# Mutating a minibinder against a Ralstonia DUF4376 protein

The target was a DUF4376 domain-containing protein from Ralstonia.

Target sequence: MEYQLGSNDTVVRLDDNAIIPADPDNADYREYLAWVEAGNTAMPRSSQTSADAKSAQVTIVETAYRAAAQQPVSYMQTMFQADVASQAGVAKALVAGAPLPPDFFWLDAANRRVPMTFVQLQGLAGAMLAQRQAAFAKKTTLKERIRNAEADEDVQAVTWD

Starting binder: DEVIELIAEARKLIKEFEEDDDDDDDEDDDEDLIQLFKMSIIIIFPNYASFATGKDGKDGEEYKPAAPNLKASMKAIKELIDIARKKIERKKK

This is the structural model for those sequences.
């Protein structure tokens, strides 16, 4: 019977690859402790990770990024949708330029008409950009941590939150 | 001045990513980074079409920065430039 140290204080039983929590009420963990008391030493924690584990975790992070990058944004004391279509719409209106039509407005997240000047529309676009850019930077950082992780448990520990 | 220099650097980085024929799994990130740069530039220079085509502004008007929160827009571009440079450096390894 041989054991290897796992992540988060777990122990892996190598005969069947069972993952044993460090819980003194767990019978498998008590058996491990008895084995150690008999003078044995668990193998050190594996540094191996699989490409599949890293790929799956990247997908989780990218999904969270897309959600975070498209949350409604606060601007002019209300909430505006900031999904990709809304971002494209604001960008198109800015490219068309000043002056805006009379009575120009933008819909807030509750579909209320918010009168807007061109400068205010630039401000809304700025709020959308700030949110999207912050989410992008976070995604980049988390993907770097995933890439550098040495064990599957460390890969799975990289979360958006 | 500093705004014009930042925009020129952003244009250079956009071109490097658009001309990159690398088919690695980061292609969606490159596209997203390009769109972030383009949005930053549109906020500062509302005549985005002139920037994308290389033509001068509307009706021959001089390019002039005109953003209500220019300091924040410049900060966003600087962060994007840093991210882009790190990404390029990583690809060279």
């Amino acid at each position: 019977m041989e054991y290897q140290l796992g992540s988060n204080d777990t122990v892996v039983r190598l005969d069947d690859n069972a993952i044993i929590p460090a819980d003194p009420d767990n019978a498998d963990y008590r058996e491990y402790l008895a084995w150690v008391e008999a003078g044995n030493t668990a193998m050190p924690r594996s540094s191996q990770t699989s490409a599949d584990a890293k790929s799956a975790q990247v997908t989780i992070v990218e999904t969270a990024y897309r959600a975070a990058a498209q949350q409604p944004v606060s601007y002019m004391q209300t909430m505006f949708q900031a999904d990709v279509a809304s971002q494209a719409g604001v960008a198109k209106a800015l490219v068309a330029g000043a002056p805006l039509p009379p009575d120009f407005f933008w819909l807030d997240a509750a579909n209320r008409r918010v009168p807007m000047t061109f400068v205010q529309l630039q401000g809304l676009a700025g709020a959308m950009l700030a949110q999207r850019q912050a989410a992008f930077a976070k995604k980049t950082t988390l993907k770097e941590r995933i890439r550098n992780a040495e064990a599957d448990e460390d890969v799975q520990a990289v979360t958006w939150d | 001045d500093e705004v014009i220099e930042l925009i020129a650097e952003a244009r250079k980085l956009i071109k490097e990513f658009e001309e990159d024929d690398d088919d690695d799994d980061d292609e969606d990130d490159d596209e997203d980074l390009i769109q972030l740069f383009k949005m930053s530039i549109i906020i500062i220079f509302p005549n985005y079409a002139s920037f994308a085509t290389g033509k001068d502004g509307k009706d021959g008007e001089e390019y002039k920065p005109a953003a209500p929160n220019l300091k924040a827009s410049m900060k966003a571009i600087k962060e994007l430039i840093d991210i882009a440079r790190k990404k390029i450096e990583r690809k060279k390894k």

All structures and binding effects described here came from computation rather than measurement.

## 1. D29Q and L80D

The binder's Asp29 formed salt bridges with target Lys139 and Lys143, while its Leu80 rested against target Gln133. The variant was predicted to bind far worse than its parent, the starting design, and was dropped. It had no reliable bound structure. Losing the charge pairs or putting a carboxylate in place of a packed leucine could each be responsible.

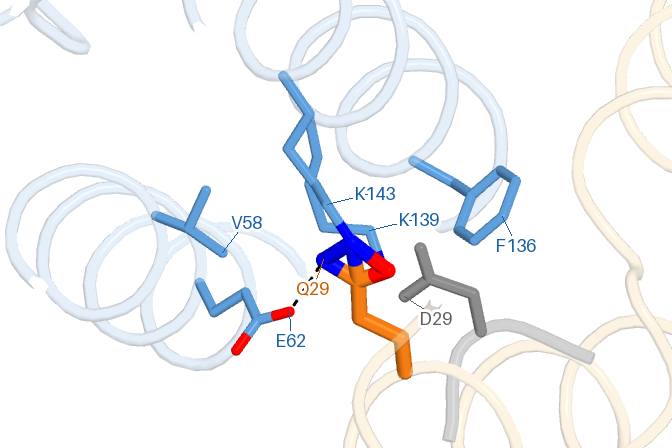
D29Q near target Glu62, Phe136, Lys139 and Lys143, with the old side chain gray, the new one orange and target residues blue. Dashes in these pictures mark polar contacts in a single prediction; some don't hold up in repeat predictions, and the text doesn't count them.

## 2. Y48L and A76Y

Binder Tyr48 had no lasting target contact, and Ala76 only grazed target Gln133. The mutations appeared neutral in the prediction, so the parent stayed. Leu48 remained uninvolved, while Tyr76 packed against target Ala130 and Gln133 and made a backbone hydrogen bond with the latter. There was evidently room for a ring, but no net reward.

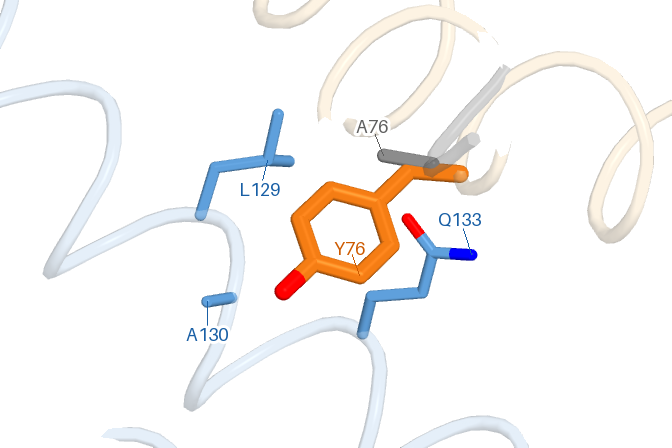
A76Y beside target Leu129, Ala130 and Gln133.

## 3. L36E and K58L

Leu36, in the binder's second helix, lay against target Arg132, Gln133 and Phe136; Lys58 sat in a loop with no regular contact. The computed effect was severely detrimental, and both were discarded. No dependable binding mode emerged. L36E was the likelier cause, since burying a charge against a phenyl ring is costly.

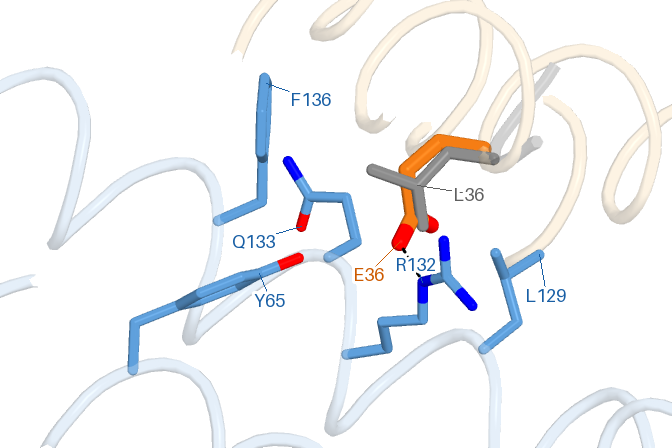
L36E among target Tyr65, Arg132, Gln133 and Phe136.

## 4. Q35Y and K58M

Binder Gln35 brushed target Arg132, and Lys58 offered no steady contact. If tested, this variant would be expected to come out level with the parent, which was retained. Tyr35 packed against Arg132 and hydrogen-bonded to target Gln87, while Met58 stayed uninvolved. The apparent tolerance at 58 strengthened the case against L36E.

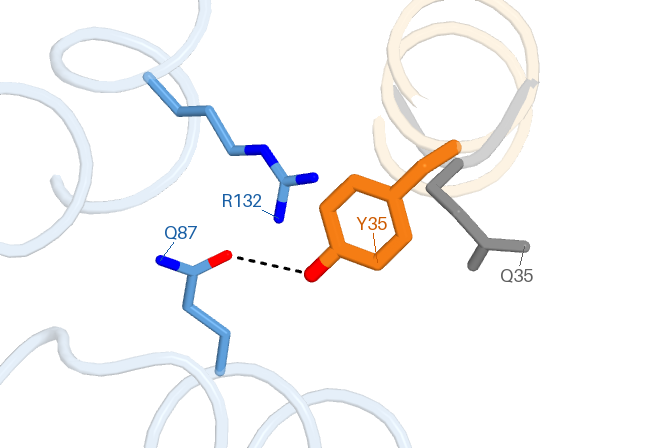
Q35Y with target Gln87 and Arg132.

## 5. D32T, I42L and I43W

Binder Asp32 hydrogen-bonded to target Tyr65, paired with Arg132 and touched Phe136. The binder's Ile42 met target Leu94 and Val95, and its Ile43 met Ala125, Leu129 and, through a backbone hydrogen bond, Gln122. With all three replaced, the modelled binder badly underperformed the parent and was abandoned. Its placement was uncertain. Threonine cannot form the salt bridge and tryptophan may have been too bulky, but neither was tried alone.

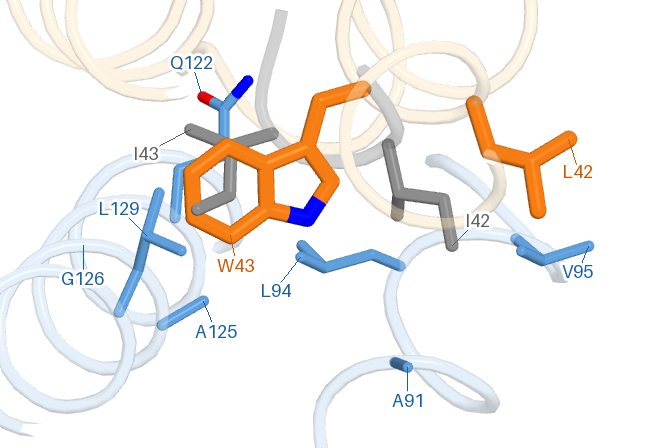
I43W and I42L laid onto the earlier pose, near target Leu94, Val95, Ala125 and Leu129.

## 6. D32E and P46G

Along with Asp32, the binder's link to target Tyr65 and Arg132, this variant changed Pro46, which packed against target Phe118. It was predicted to be a far better binder and became the new parent.

Glu32 kept all of aspartate's contacts, and the Gly46 backbone hydrogen-bonded to target Gln122. The binder shifted: its Ile42 left target Leu94 and Val95, its Asp29 reached Phe136, and its Ser50 and Asn69 gained hydrogen bonds to Gln122 and the Val119 backbone, respectively. Glutamate's longer reach, the removal of a proline from the helix, or both may have allowed this reseating.

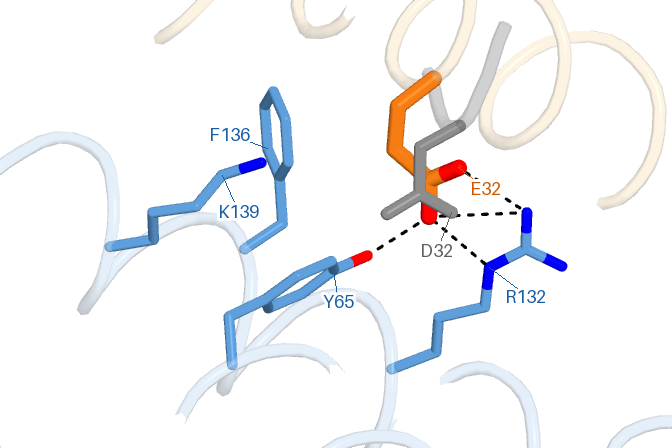
D32E facing target Tyr65, Arg132, Phe136 and Lys139.

## 7. D56T and R90D

The binder's loop residue Asp56 hydrogen-bonded to target Thr117 and touched Val119, while its Arg90 lay against the similarly charged target Arg147. In the model, these mutations appeared to compromise binding heavily, and neither was kept. Asp90 gained a salt bridge with Arg147 but now sat near target Glu144, trading one repulsion for another. Thr56 let go of the target, and binder Asp26 lost a salt bridge with Lys143. Either loss may have contributed.

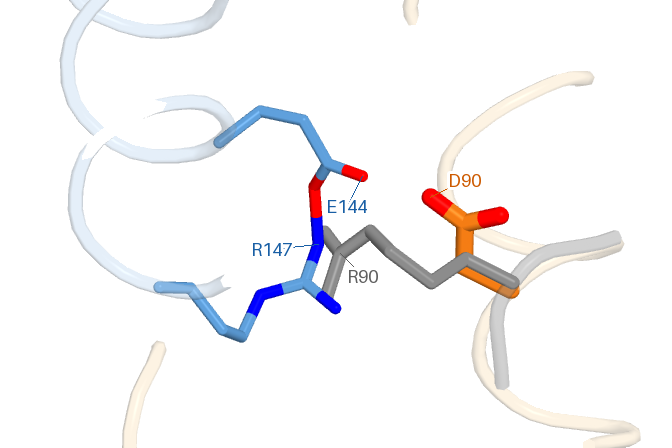
R90D near target Glu144 and Arg147.

## 8. S40T and N47F

Binder Ser40 skimmed target Leu129 and Gln133, and Asn47 hardly reached target Gln122. The predicted effect was strongly unfavorable, leaving the parent in place. Thr40 packed against Leu129, but Phe47 gained nothing, and the binder's Asn69 and Asp29 lost their holds on target Val119 and Phe136. The extra bulk may have disturbed the fit.

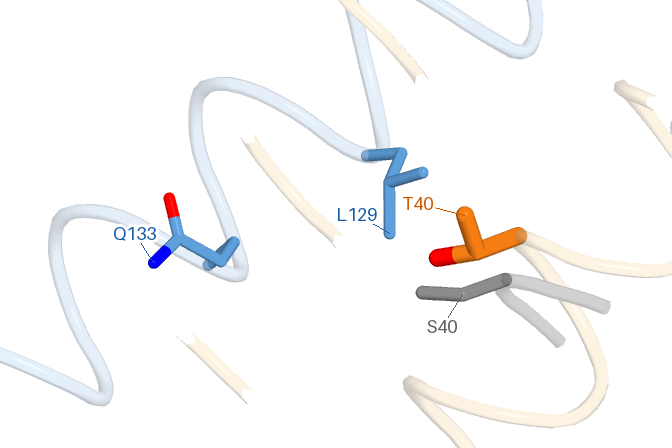
S40T beside target Leu129 and Gln133.

## 9. L33V and R90D

Binder Leu33 packed against target Phe136, and Arg90 against target Arg147. In a test, this variant would be expected to fall far behind the parent, and it was set aside. No convincing complex was obtained. R90D had still allowed one in variant 7, hinting that the shorter, less helix-friendly valine added damage of its own.

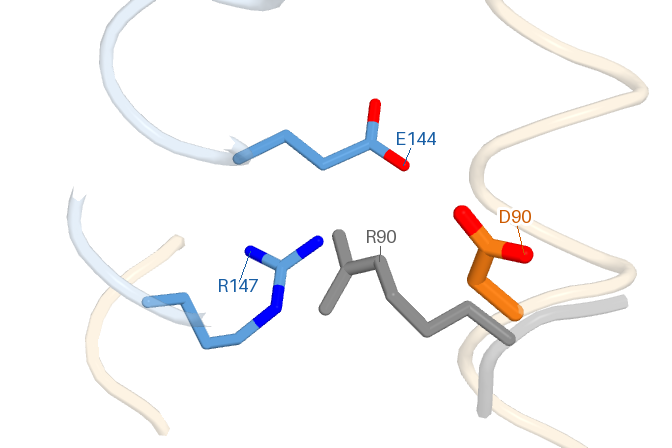
R90D with target Glu144 and Arg147.

## 10. E5D, Q35E and K93Q

Binder Glu5 and Lys93 made no consistent target contacts, and Gln35 just reached target Arg132. With these mutations, the binder was predicted to outperform the parent, and all three were carried forward. The contacts were essentially unchanged and did not explain the gain, although an acid near Arg132 could be electrostatically helpful.

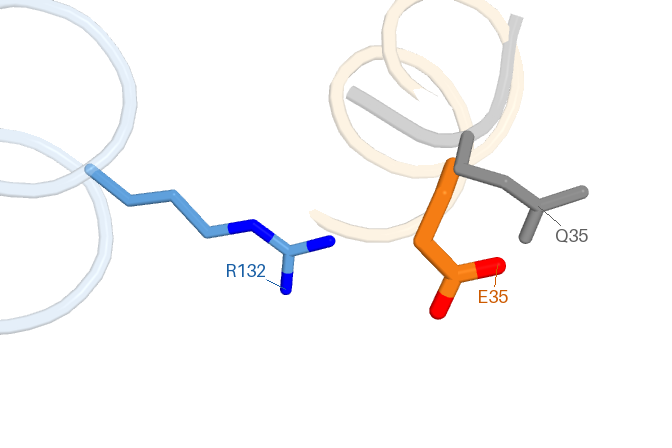
Q35E near target Arg132.

## 11. D26E and N47Q

Binder Asp26, in a loop, made marginal contact with target Arg147, as did Asn47 with target Gln122. The variant was computed to bind about as well as the parent and was not adopted. Both longer side chains reached their neighbors: Glu26 formed a salt bridge with Arg147, and Gln47 hydrogen-bonded to the Gln122 backbone. Such bonds may only repay the cost of shedding water and immobilizing a flexible side chain.

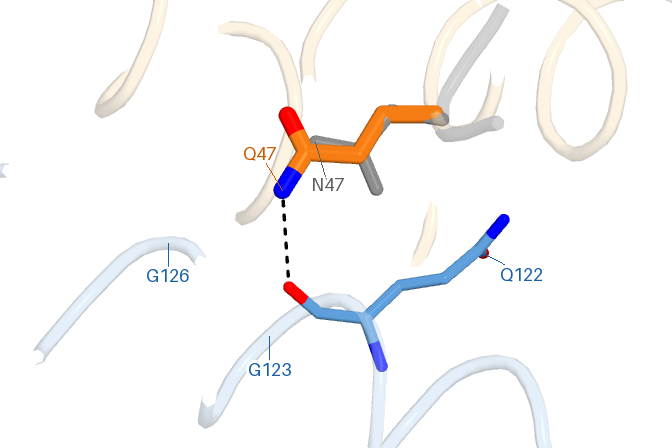
N47Q beside target Gln122, Gly123 and Gly126.

## 12. N47H and D56M

Binder Asn47 lightly touched target Gln122, while Asp56 now packed against target Val119 and hydrogen-bonded to its backbone. The mutations appeared to weaken predicted binding and were dropped. His47 packed against Gln122, but binder Ser50 lost its hydrogen bond there, and Met56 disengaged. Both replacements of Asp56 had now lost contact in poorer variants, suggesting that its carboxylate helped secure the loop.

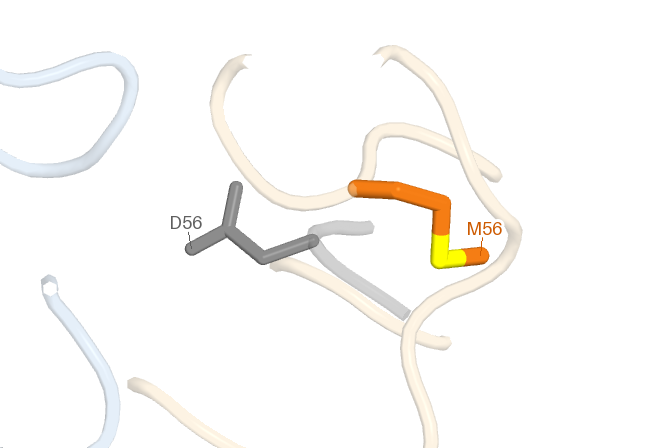
D56M, with the old binder laid onto the new pose and no target residue close enough to draw.

## 13. L36V and A66W

Binder Leu36 nestled against target Arg132, Gln133 and Phe136, whereas Ala66 scarcely met target Val119. The modelled effect was sharply detrimental, so the parent stood. Val36 no longer reached Phe136, Trp66 found no stable contact, and binder Asn69 lost its bond to Val119. Valine was probably too short, though the tryptophan could share the blame.

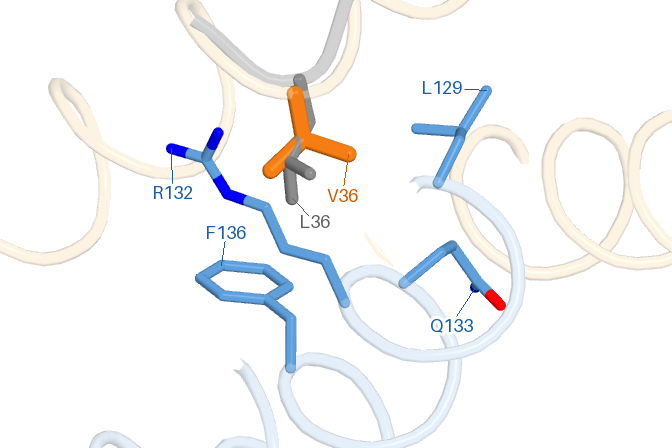
L36V near target Leu129, Arg132, Gln133 and Phe136.

## 14. G54H and A76T

Binder Gly54 had no persistent target contact, and Ala76, in the third helix, was only just touching target Gln133. If tested, this variant would be expected to come out ahead, and it became the parent. Thr76 packed against target Leu129 and Gln133, binder Glu79 also settled against Gln133, and Glu35 formed a salt bridge with target Arg132. Threonine may have filled a small gap, while His54, though not engaging the target, may have steadied the second helix by replacing a glycine.

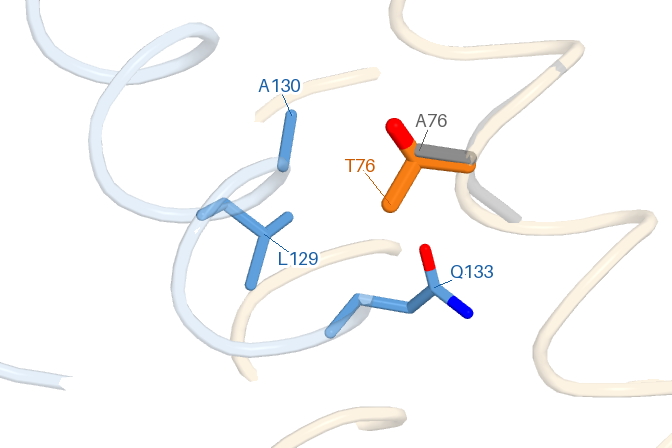
A76T beside target Leu129, Ala130 and Gln133.

## 15. Y63F and R90K

Binder Tyr63 leaned on target Val119, and Arg90 now formed a salt bridge with target Glu144. With both changed, the binder was predicted to underperform by a wide margin, and neither mutation was kept. Phe63 and Lys90 preserved those contacts, though Lys90 sat near the positive target Arg147. The binder's Glu62 and Pro65 came away from target Thr117 and Val119, and its Glu35 from Arg132. The missing hydroxyl may have mattered, but the cause was unclear.

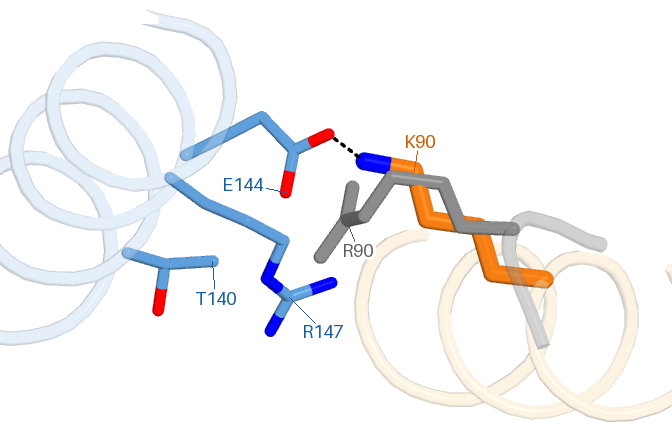
R90K near target Thr140, Glu144 and Arg147.

## 16. S40A and R90H

Binder Ser40 grazed target Leu129, and Arg90 paired with target Glu144. The variant was predicted to be about as good a binder as the parent, which stayed. Ala40 remained a marginal contact, and His90 gave up the salt bridge. That bridge therefore seemed dispensable, and alanine seemed to fit at 40.

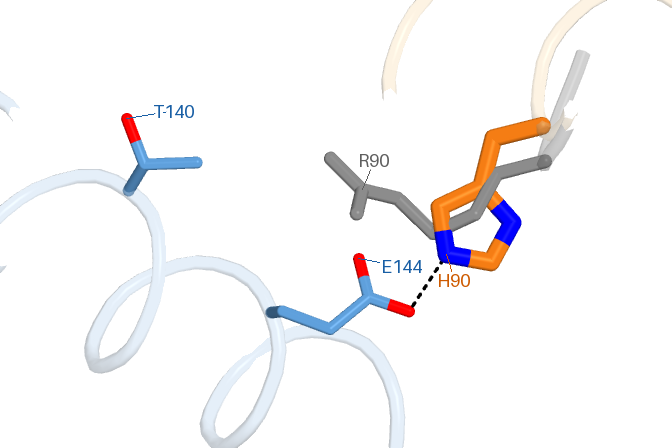
R90H near target Thr140 and Glu144.

## 17. A66S and N69G

Binder Ala66 sat at the fringe of target Val119, whose backbone hydrogen-bonded to binder Asn69. By computation, the mutations appeared to compromise binding severely, and they were discarded. Ser66 changed little, but Gly69 lost the bond, and the binder's Ser50, Glu62 and Pro65 lost their nearby contacts too. Glycine probably both removed an anchor and loosened the helix.

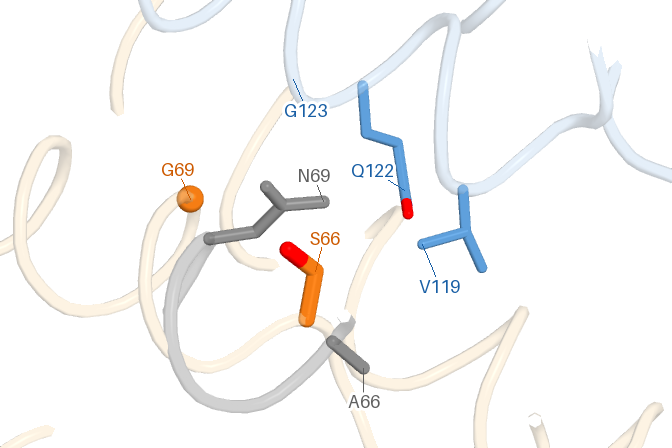
N69G and A66S near target Val119, Gln122 and Gly123.

## 18. L36Y and N69Q

Binder Leu36 packed against target Arg132 and Phe136, and Asn69 held the target's Val119 backbone. The predicted effect was again very detrimental, and the parent was retained. Tyr36 added a hydrogen bond to target Tyr65, while Gln69 kept the Val119 bond and added one to target Tyr75. However, binder Glu35 and Glu79 lost target Arg132 and Gln133, respectively. The larger side chains may have displaced their neighbors despite gaining contacts themselves.

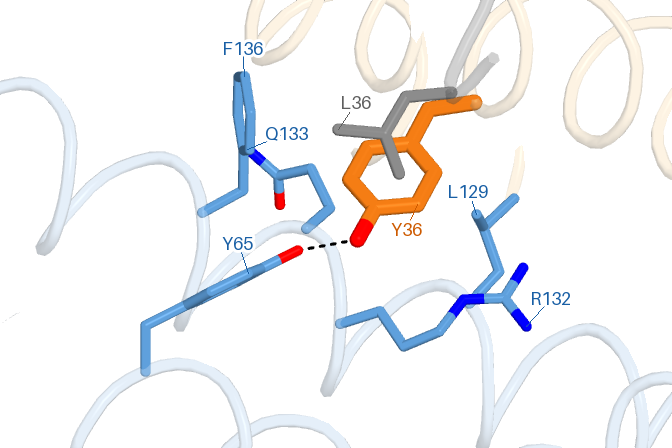
L36Y among target Tyr65, Leu129, Arg132 and Phe136.

## What the target wants

The best design was variant 14, carrying E5D, D32E, Q35E, P46G, G54H, A76T and K93Q. It had a confidently modelled interface and was predicted to bind far better than the start.

Final binder: DEVIDLIAEARKLIKEFEEDDDDDDDEDDDEELIELFKMSIIIIFGNYASFATHKDGKDGEEYKPAAPNLKASMKTIKELIDIARKKIERKKQ

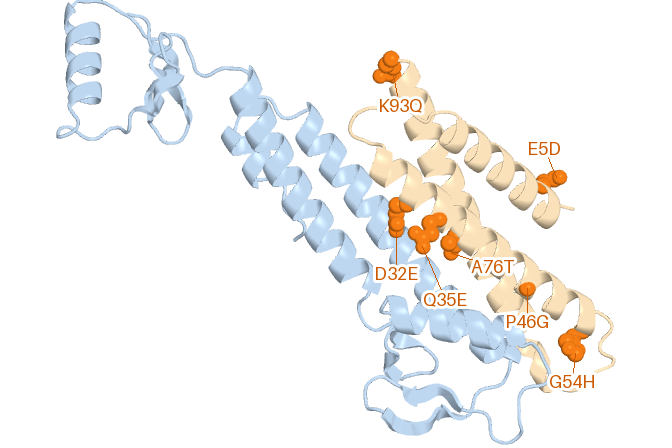
The final complex, with the target pale blue, the binder pale orange and side chains that differ from the start as orange spheres.

Mutations always came in groups, so individual preferences remain inferences. The predictions favor a hydrophobic core, with binder Leu33, Leu36 and Ile83 around target Phe136, and Met39, Ile43 and the small Thr76 against Leu129. Beside it they favor acids: binder Asp29 for target Lys139 and Lys143, Glu32 for Tyr65 and Arg132, and Glu35 for Arg132. At the other end, they favor hydrogen bonds from binder Gly46 and Ser50 to target Gln122 and from Asn69 to the Val119 backbone, with Asp56 and Tyr63 left intact.

The predictions argue against shortening Leu33, resizing Leu36 or Asn69, and putting acids at binder positions 36, 80 or 90. Extra contacts alone were no guide, since several variants gained them without any improvement in predicted binding.